Q: A tryptophan on a loop stands out at this site on the target, a YdhG-like domain-containing protein from Bacillota.

The target sequence is: MEGNKQVFRSIDEYILQFSPAVQEKLNGLRKLIKESAPDAEEKISWQMPTFVFHGNLVHFAAHKKHIGFYPGASGIDAFKDKLSQYKGSKGAVQFPLDEPLPDELIKEIVRFRVAENKTEAEKKLKKKK

The starting design, a 63-residue minibinder, is: QPFKSFRRFSKEEVSRLRKLFEEKRSLFSKEDADLIEDILSDYDEDDGYLYPYVREQIEKAAQ

The two are predicted to dock like this:
């Protein structure tokens, strides 16, 4: 039996499985990411909402008591001081569902990741030796 | 049950998954390996929840 069958085909479909209150928060996060990465494409990867811009940009998912936000290690490290109030790991941060999202911080992290992916893509194009 | 953000896993099962992941780490891209580490770090022994798709991906690599 193959264990990787895709359950959700879009971020819209993913979000519909939750209560209205959680849907509102997830759509809020989605909007913040779209505003900060207007050229990114949406997809589902790892059964999670994913934004793509010259590679994976960020993932997010709803958990029981928080939203997991996965900008990757560079995104977490670059904003470590501003993220110190949140639980997290090397490449992830938890935003409690019973608190407002840190809108401006999320935008900063996403813009950092956009610039990073763009720079890496430009380096690959210049790599001719 | 649909794939959800969490499911209960025993401490023993998560320990097994961590060990298997480390044995199979080279089979994942750096990006996927980093994501797996982040998801596994979300496990809290007191409430026992873990994102279940991580098990599927680790076990698939072991086949």
């Amino acid at each position: 039996m193959e264990g990787n069958k895709q359950v959700f085909r879009s971020i819209d479909e993913y979000i519909l499985q939750f209560s209205p209150a959680v849907q509102e928060k997830l759509n809020g996060l989605r909007k913040l990411i779209k505003e900060s990465a207007p050229d990114a494409e949406e997809k589902i990867s790892w059964q999670m909402p994913t934004f793509v811009f010259h590679g994976n940009l960020v993932h997010f998912a709803a958990h029981k008591k928080h939203i997991g936000f996965y900008p990757g290690a560079s995104g977490i490290d670059a904003f470590k001081d501003k993220l110190s109030q949140y639980k997290g790991s090397k490449g992830a941060v938890q935003f409690p569902l019973d608190e407002p999202l840190p809108d401006e911080l999320i935008k900063e992290i996403v813009r950092f990741r956009v610039a990073e992916n763009k720079t890496e893509a430009e380096k690959k194009l210049k790599k001719k030796k | 049950q649909p794939f959800k953000s969490f499911r209960r896993f025993s401490k023993e099962e998560v320990s097994r998954l961590r060990k298997l992941f480390e044995e199979k780490r080279s089979l994942f891209s750096k990006e996927d390996a980093d994501l797996i580490e982040d998801i596994l770090s979300d496990y809290d022994e007191d409430d026992g929840y873990l994102y279940p798709y991580v098990r599927e991906q680790i076990e698939k690599a072991a086949q």

What kind of evidence is there?

A: All structures and binding effects here are model predictions, not experimental findings. The binder's second helix is modelled against the target's Trp46, Met48, His59 and Tyr70, with its loops and third helix alongside. Each variant is compared with the parent sequence, meaning the best design so far.

Q: Is binding preserved with Lys4Arg, Tyr53Val and Lys60Asp? Binder Lys4 grazes target Gln17, Tyr53 lies against target Trp46 and Gln47, and Lys60 has no steady partner.

A: Yes, predicted binding is essentially preserved, and the parent sequence stays. Arg4 and Val53 keep the same neighbours, and Asp60 stays free. Despite some lost hydrogen bonds nearby, position 53 seems not to need a ring.

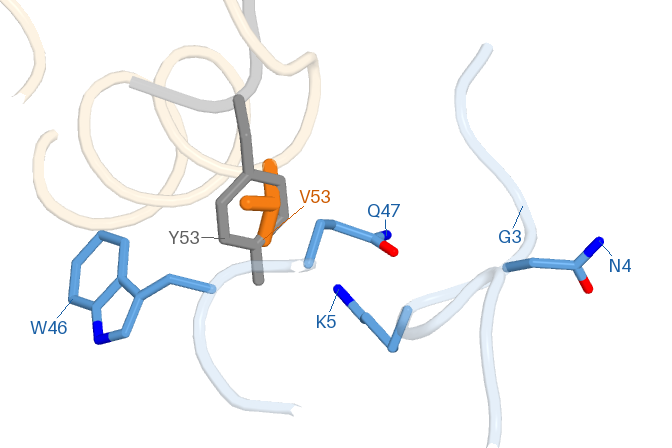
Tyr53Val near target Trp46 and Gln47, with the old side chain gray, the new one orange and target residues blue. In every panel, a dashed line is a polar contact in that particular model; the discussion ignores those that don't recur across predictions.

Q: How should Asp38Glu rank? This second-helix aspartate rests on target Tyr70, Gly91 and Ala92, hydrogen bonding to Ser89 and the Gly91 backbone.

A: Below the parent sequence, by prediction. Glu38 bonds to the target's Gly72 backbone instead. The charge is unchanged, so the extra methylene probably carries the carboxylate past its original partners.

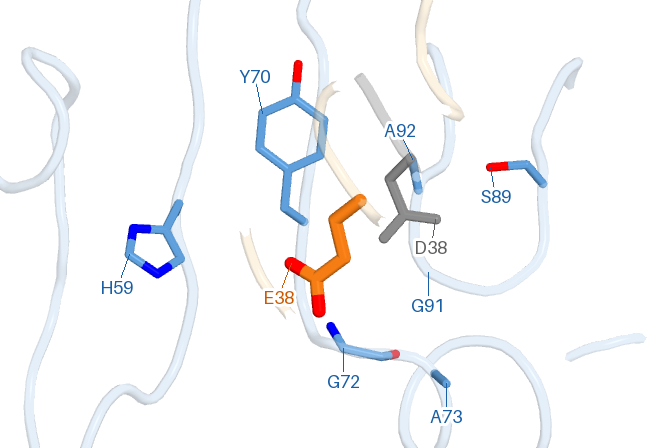
Asp38Glu with target Tyr70, Gly72, Ser89 and Gly91.

Q: I'm worried Leu35Lys might wreck binding. Should I be? Leu35, on the same helix, nestles among target Trp46, Met48, His59 and Tyr70.

A: Yes, binding is predicted to worsen. Lys35 hydrogen bonds to His59 but loses Tyr70. That bond probably cannot repay the cost of putting a charge in a largely nonpolar patch.

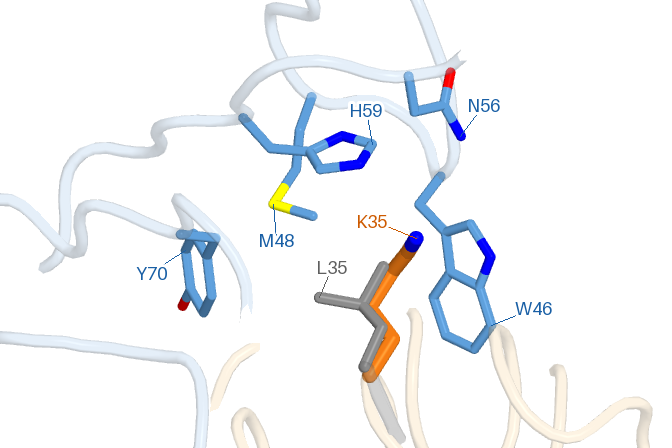
Leu35Lys among target Trp46, Met48, His59 and Tyr70.

Q: Could you help me understand how Ser5Gly affects recognition? This serine, in the binder's opening loop, brushes target Tyr14, Phe18 and Ala62.

A: Predicted recognition improves, making this the parent sequence. Gly5 has no steady contact, but the binder shifts, bringing its Ile39 against target Met48 and its Asp42 against His66 and Tyr70. Glycine's backbone freedom may permit this new seating.

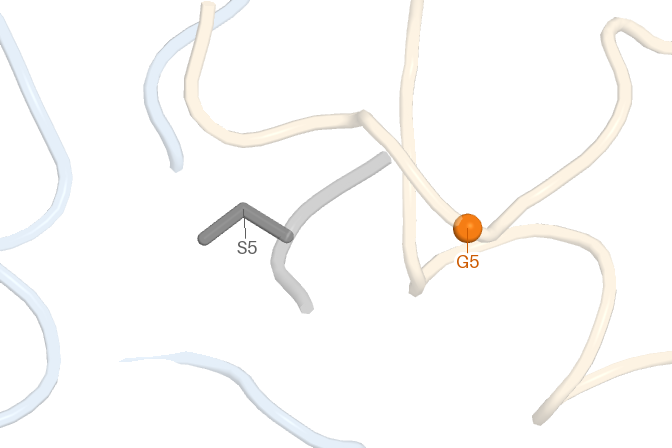
Ser5Gly, with the old binder laid onto the new pose and no target residue close enough to draw.

Q: Is binding preserved with Leu35Gly? The leucine now touches target Trp46, Met48 and His59.

A: No, predicted binding is greatly reduced, and the binder has no reliable placement. Glycine removes the nonpolar side chain and tends to destabilise helices; either could contribute.

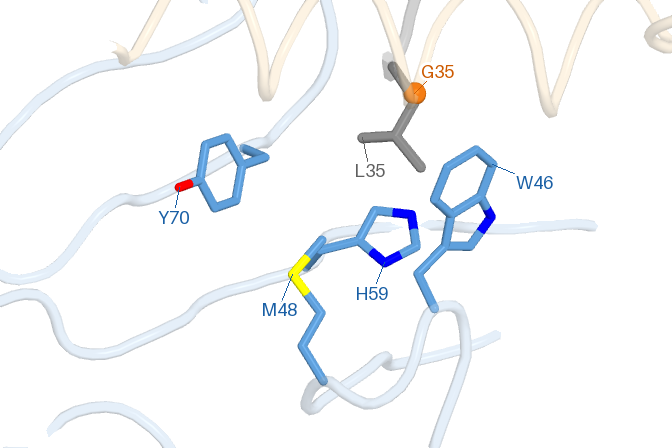
Leu35Gly with target Trp46, Met48, His59 and Tyr70.

Q: Where does a variant with Leu35Ala, Ile36Val and Asp42Phe rank? Leu35 fills that same patch, Ile36 leans on target Trp46, and Asp42 hydrogen bonds to target His63, His66, Tyr70 and Gln94.

A: Far below the parent sequence in the predictions, with no trustworthy pose. Shrinking two nonpolar side chains and putting a ring among polar partners could each hurt, but their effects cannot be separated.

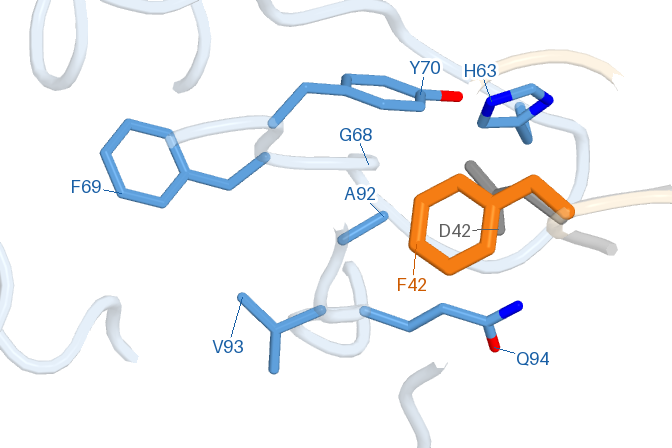
Asp42Phe with target His63, Tyr70 and Gln94.

Q: Should I worry about Asp38Leu, Asp42Met and Val54Thr? Asp38 bonds to target Ser89 and Gly91, Asp42 to the group around His63, and third-helix Val54 touches target Trp46.

A: Yes, binding is predicted to worsen sharply. In a shifted pose, Leu38 meets Met48 and Tyr70, Met42 meets His63, and Thr54 only skims Trp46. Nonpolar side chains cannot replace the aspartates' hydrogen bonds, a likely part of the loss.

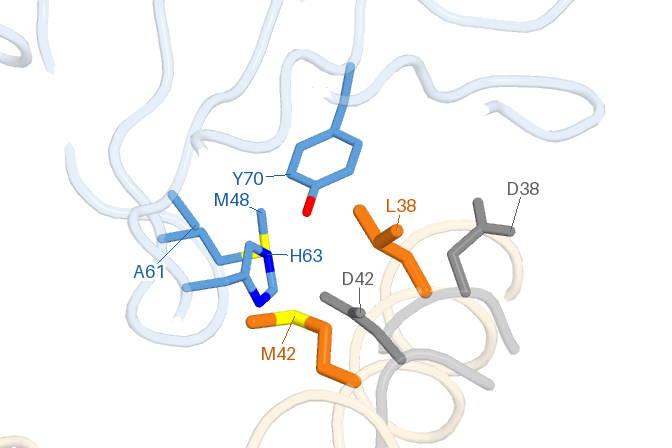
Asp42Met and Asp38Leu near target Met48, His63 and Tyr70, with the old binder laid onto the new pose.

Q: What does Lys60Phe do to recognition? In this parent sequence, the third-helix lysine hydrogen bonds to target Asn4.

A: Predicted recognition suffers badly. Phe60 just grazes target Gly3, and the binder moves, loosening its Asp42 from His66. Aspartate was tolerated here in an earlier combination, so the bulky nonpolar ring may matter more than the missing lysine.

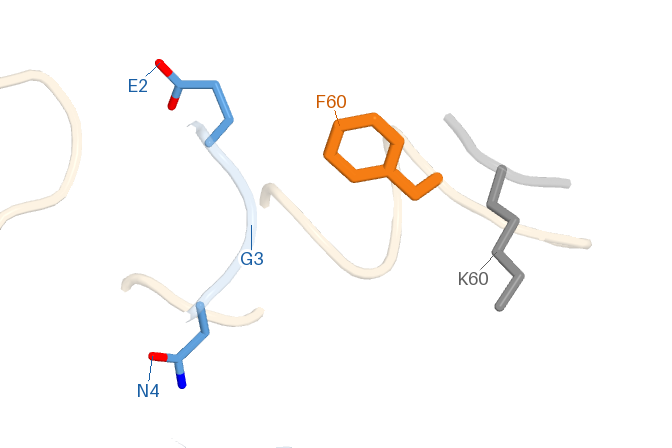
Lys60Phe near target Glu2, Gly3 and Asn4.

Q: Does binding survive Asp38Asn, at the aspartate held by target Ser89 and Gly91?

A: It is predicted to be reduced. Asn38 keeps the Gly91 backbone bond but loses Ser89 and Tyr70. Since the two side chains are similar in size, the carboxylate itself appears to matter.

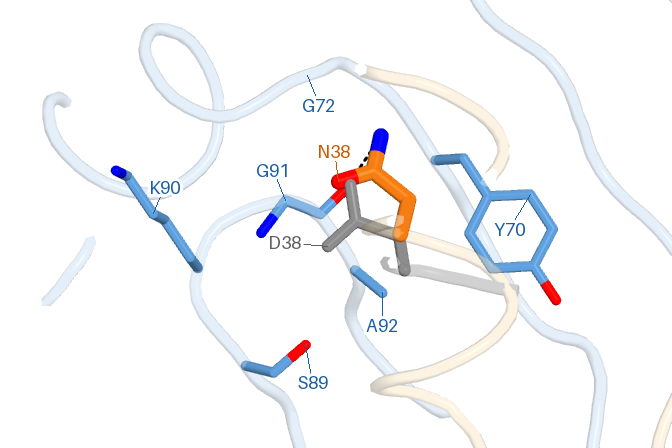
Asp38Asn with target Tyr70, Ser89, Gly91 and Ala92.

Q: How should Ser41Gln rank? This second-helix serine only just reaches target Ser89.

A: Level with the parent sequence, which stays. Gln41 is modelled resting more fully on Ser89, but added contact at this apparent edge brings no clear gain.

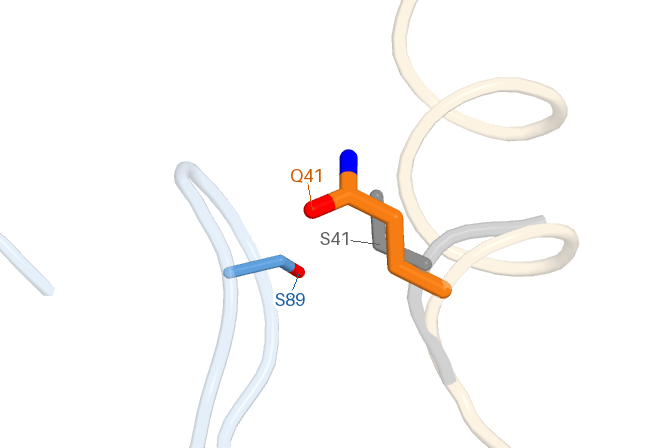
Ser41Gln beside target Ser89.

Q: Might Ile36Met, Asp38Asn and Asp42Glu wreck binding? Ile36 touches target Trp46, while the aspartates bond to the groups around target Ser89 and His63.

A: Binding is predicted to fall steeply. Met36 still touches Trp46, but Asn38 holds only Gly91, and Glu42 only Tyr70. The drop exceeds that for Asp38Asn alone, plausibly because the longer glutamate fits poorly, though Met36 may contribute.

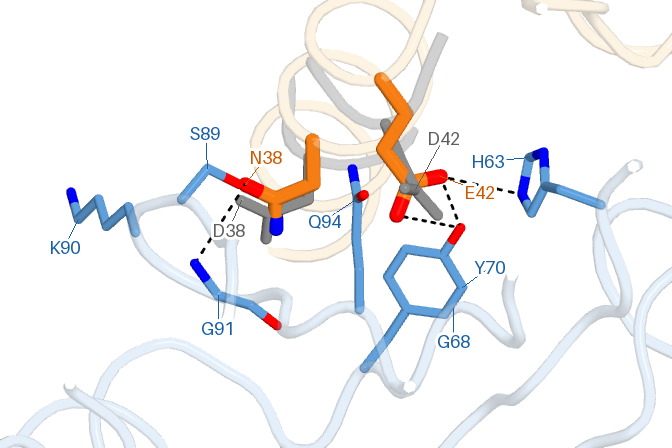
Asp42Glu and Asp38Asn with target His63, Tyr70, Ser89, Gly91 and Gln94.

Q: How does Phe6Tyr affect recognition? This opening-loop phenylalanine currently has no steady target partner.

A: Predicted recognition improves, and this becomes the parent sequence. Tyr6 has no steady partner either, so its contacts don't explain the gain. Elsewhere, binder Leu35 regains target Tyr70, and binder Asp42 and Asp44 add hydrogen bonds to target His66 and Lys65.

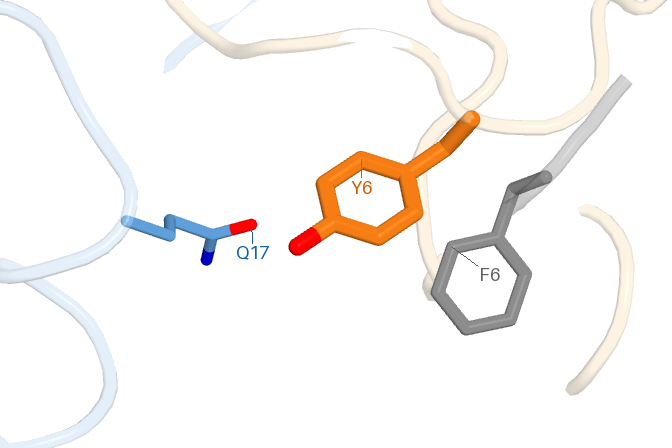
Phe6Tyr near target Gln17, with the old binder laid onto the new pose.

Q: Is binding preserved with Glu37Asp, Tyr51Ile and Tyr53Glu? Glu37 has no steady contact, loop residue Tyr51 lies on target His63, and Tyr53 on target Asn4, Trp46 and Gln47.

A: Preserved and improved, by prediction, so all three enter the parent sequence. Asp37 stays free, Ile51 settles on Met48 and Ala61, and Glu53 hydrogen bonds to Gln47 while still touching Trp46. The pose shifts, and binder Lys4 and Gly5 form backbone bonds to target Gln17. Pairing nonpolar with nonpolar and polar with polar may help, but no one substitution can take the credit.

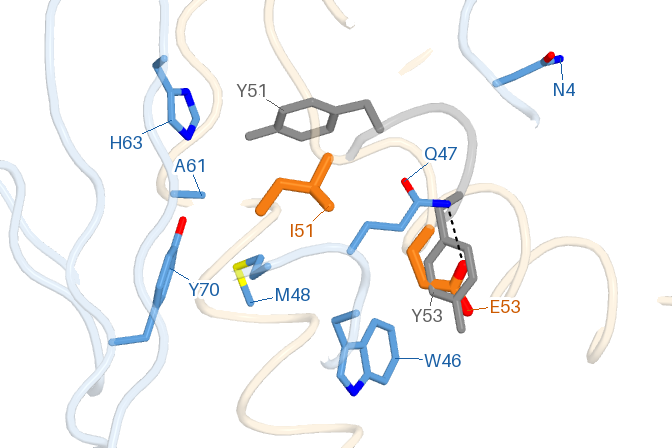
Tyr53Glu and Tyr51Ile with target Trp46, Gln47, Met48, Ala61 and His63.

Q: Where does Pro52Asp rank? The proline, at the start of the third helix, lightly touches target Gln47.

A: Below the parent sequence in predicted binding. Asp52 has no steady contact, the binder shifts, and its opening loop loses contacts with target Gln17, His63 and Lys64. Proline's rigidity may help set the binder's shape.

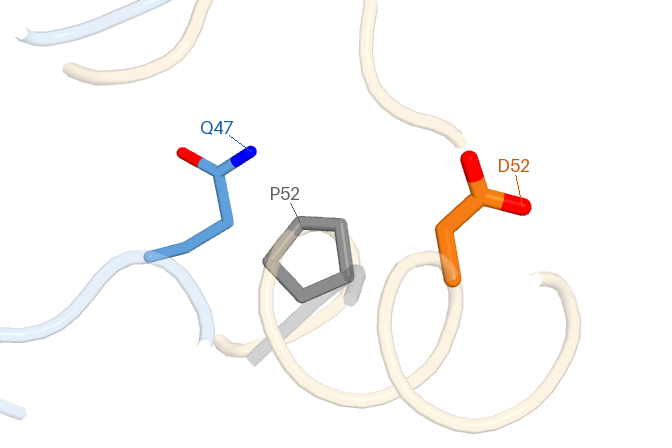
Pro52Asp beside target Gln47.

Q: Are Asp32Asn, Asp42Asn and Asp46Arg cause for worry? Asp32 rests on target Trp46, Asp42 bonds to target His63, His66, Tyr70 and Gln94, and the binder's Asp46 skims target Lys64.

A: Yes, predicted binding is much worse. Asn32 keeps Trp46, Asn42 bonds only to His66 and Gln94, and Arg46 has no steady partner. Thinner bonding at position 42 may contribute, as may removing negative charge from a binder facing a lysine-rich surface.

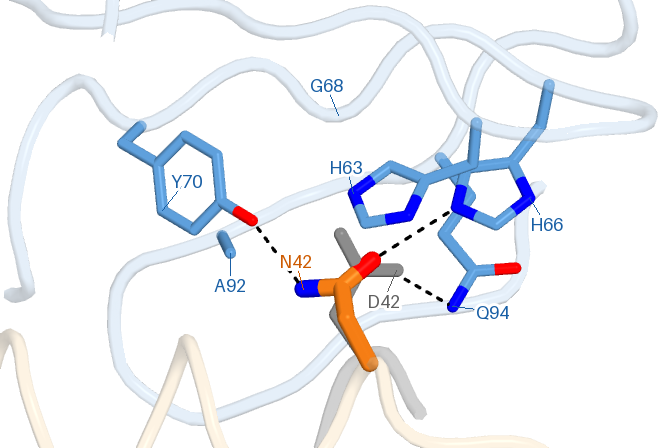
Asp42Asn with target His63, His66, Tyr70 and Gln94.

Q: What happens to recognition with Phe3Trp, Arg8Thr and Pro52Asp? Phe3 sits against target Gln17, Phe18 and His63, Arg8 is near the like-charged target Lys64, and Pro52 brushes target Gln47.

A: It suffers greatly in the predictions. Trp3 keeps only Phe18, Thr8 and Asp52 have no steady contacts, and the shifted binder loses its backbone bonds to Gln17. The drop exceeds that for Pro52Asp alone, perhaps because the larger ring fits poorly, though Thr8 could also matter.

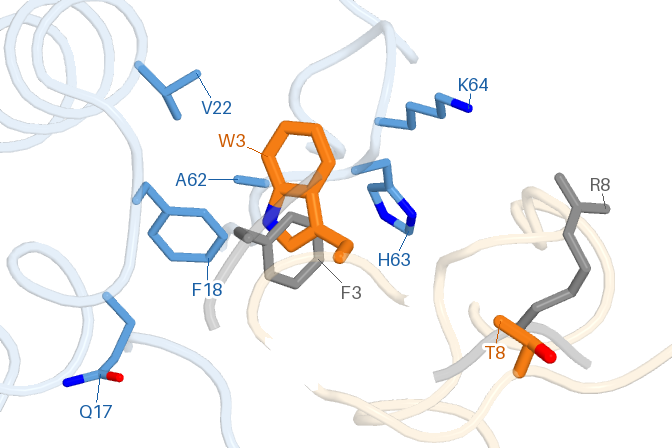
Phe3Trp and Arg8Thr near target Gln17, Phe18, His63 and Lys64.

Q: Is binding preserved with Asp32Glu, Leu35Met and Gln57Asn? All three original residues touch target Trp46, and Leu35 also meets Met48, His59 and Tyr70.

A: No, it is predicted to be reduced. Glu32 and Asn57 hardly reach Trp46, and Met35 loses Met48. Together these conservative changes seem to loosen the fit around the tryptophan.

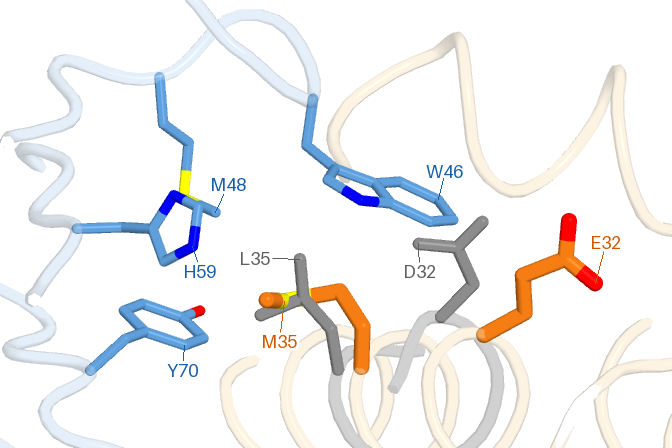
Leu35Met and Asp32Glu with target Trp46, Met48, His59 and Tyr70.

Q: How should Glu31Asp, Asp38Arg and Tyr49His together rank? Glu31 hydrogen bonds to target Asn56, Asp38 to Ser89 and Gly91, and loop residue Tyr49 lies on target His63.

A: Far below the parent sequence, by prediction. The pose shifts, Asp31 touches Asn56 without bonding, and His49 stays on His63. Arg38 bonds to the Tyr70 backbone but approaches target Arg113. Repulsion and the lost aspartate bonds are plausible causes, although neither is isolated.

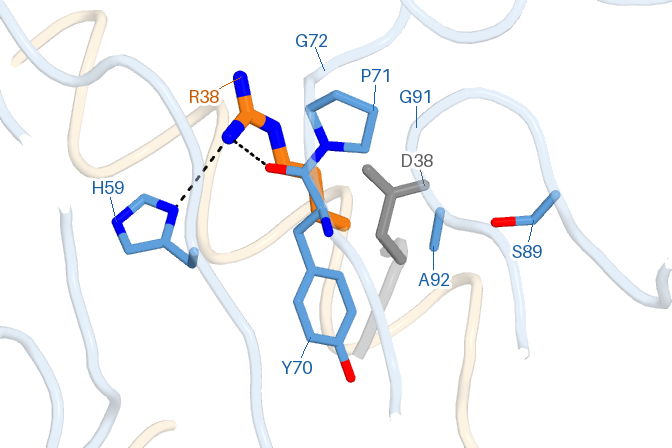
Asp38Arg with target Tyr70, Gly72, Ser89 and Gly91.

Q: Should Tyr6Met worry me? In the current pose, the tyrosine lies against target Lys64.

A: Yes, binding is predicted to worsen markedly. Met6 has no steady contact, and binder Lys4 lets go of target Gln17. An aromatic ring, especially tyrosine's, may help organise the opening loop.

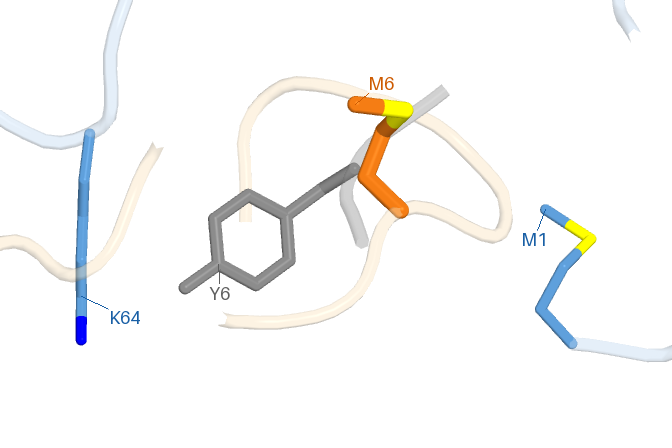
Tyr6Met near target Met1 and Lys64.

Q: Which design is best overall?

A: The one carrying Ser5Gly, Phe6Tyr, Glu37Asp, Tyr51Ile and Tyr53Glu. Its predicted binding is far better than the starting design's, and its interface is modelled with confidence.

Its sequence is: QPFKGYRRFSKEEVSRLRKLFEEKRSLFSKEDADLIDDILSDYDEDDGYLIPEVREQIEKAAQ

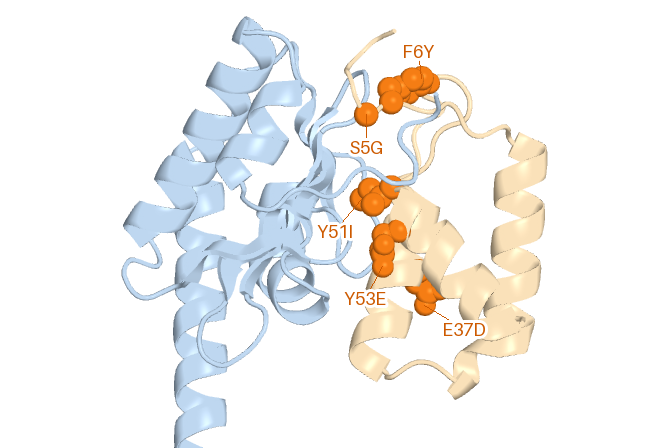
The whole final complex, with the target pale blue, the binder pale orange and side chains that differ from the start as orange spheres.

Q: What does this target want from a binder?

A: The predictions favor a close nonpolar fit beside short acidic side chains. Binder Leu35 fills the patch of target Trp46, Met48, His59 and Tyr70, while binder Asp32, Ile36, Val54 and Gln57 surround the tryptophan. Binder Asp38 supplies a compact carboxylate for target Ser89 and Gly91. Asp42 does likewise for target His63, His66, Tyr70 and Gln94, though it was only ever replaced in combinations.

Around that core, they favor flexible Gly5, aromatic Tyr6 and rigid Pro52 in the binder, with Phe3 against target Phe18 and the opening loop bonded to target Gln17. Binder Ile51 on target Met48 and Glu53 on target Gln47 are favored as part of a set with Asp37.

They argue against charging or shrinking position 35, lengthening or neutralising either key aspartate, and placing methionine at position 6 or phenylalanine at position 60.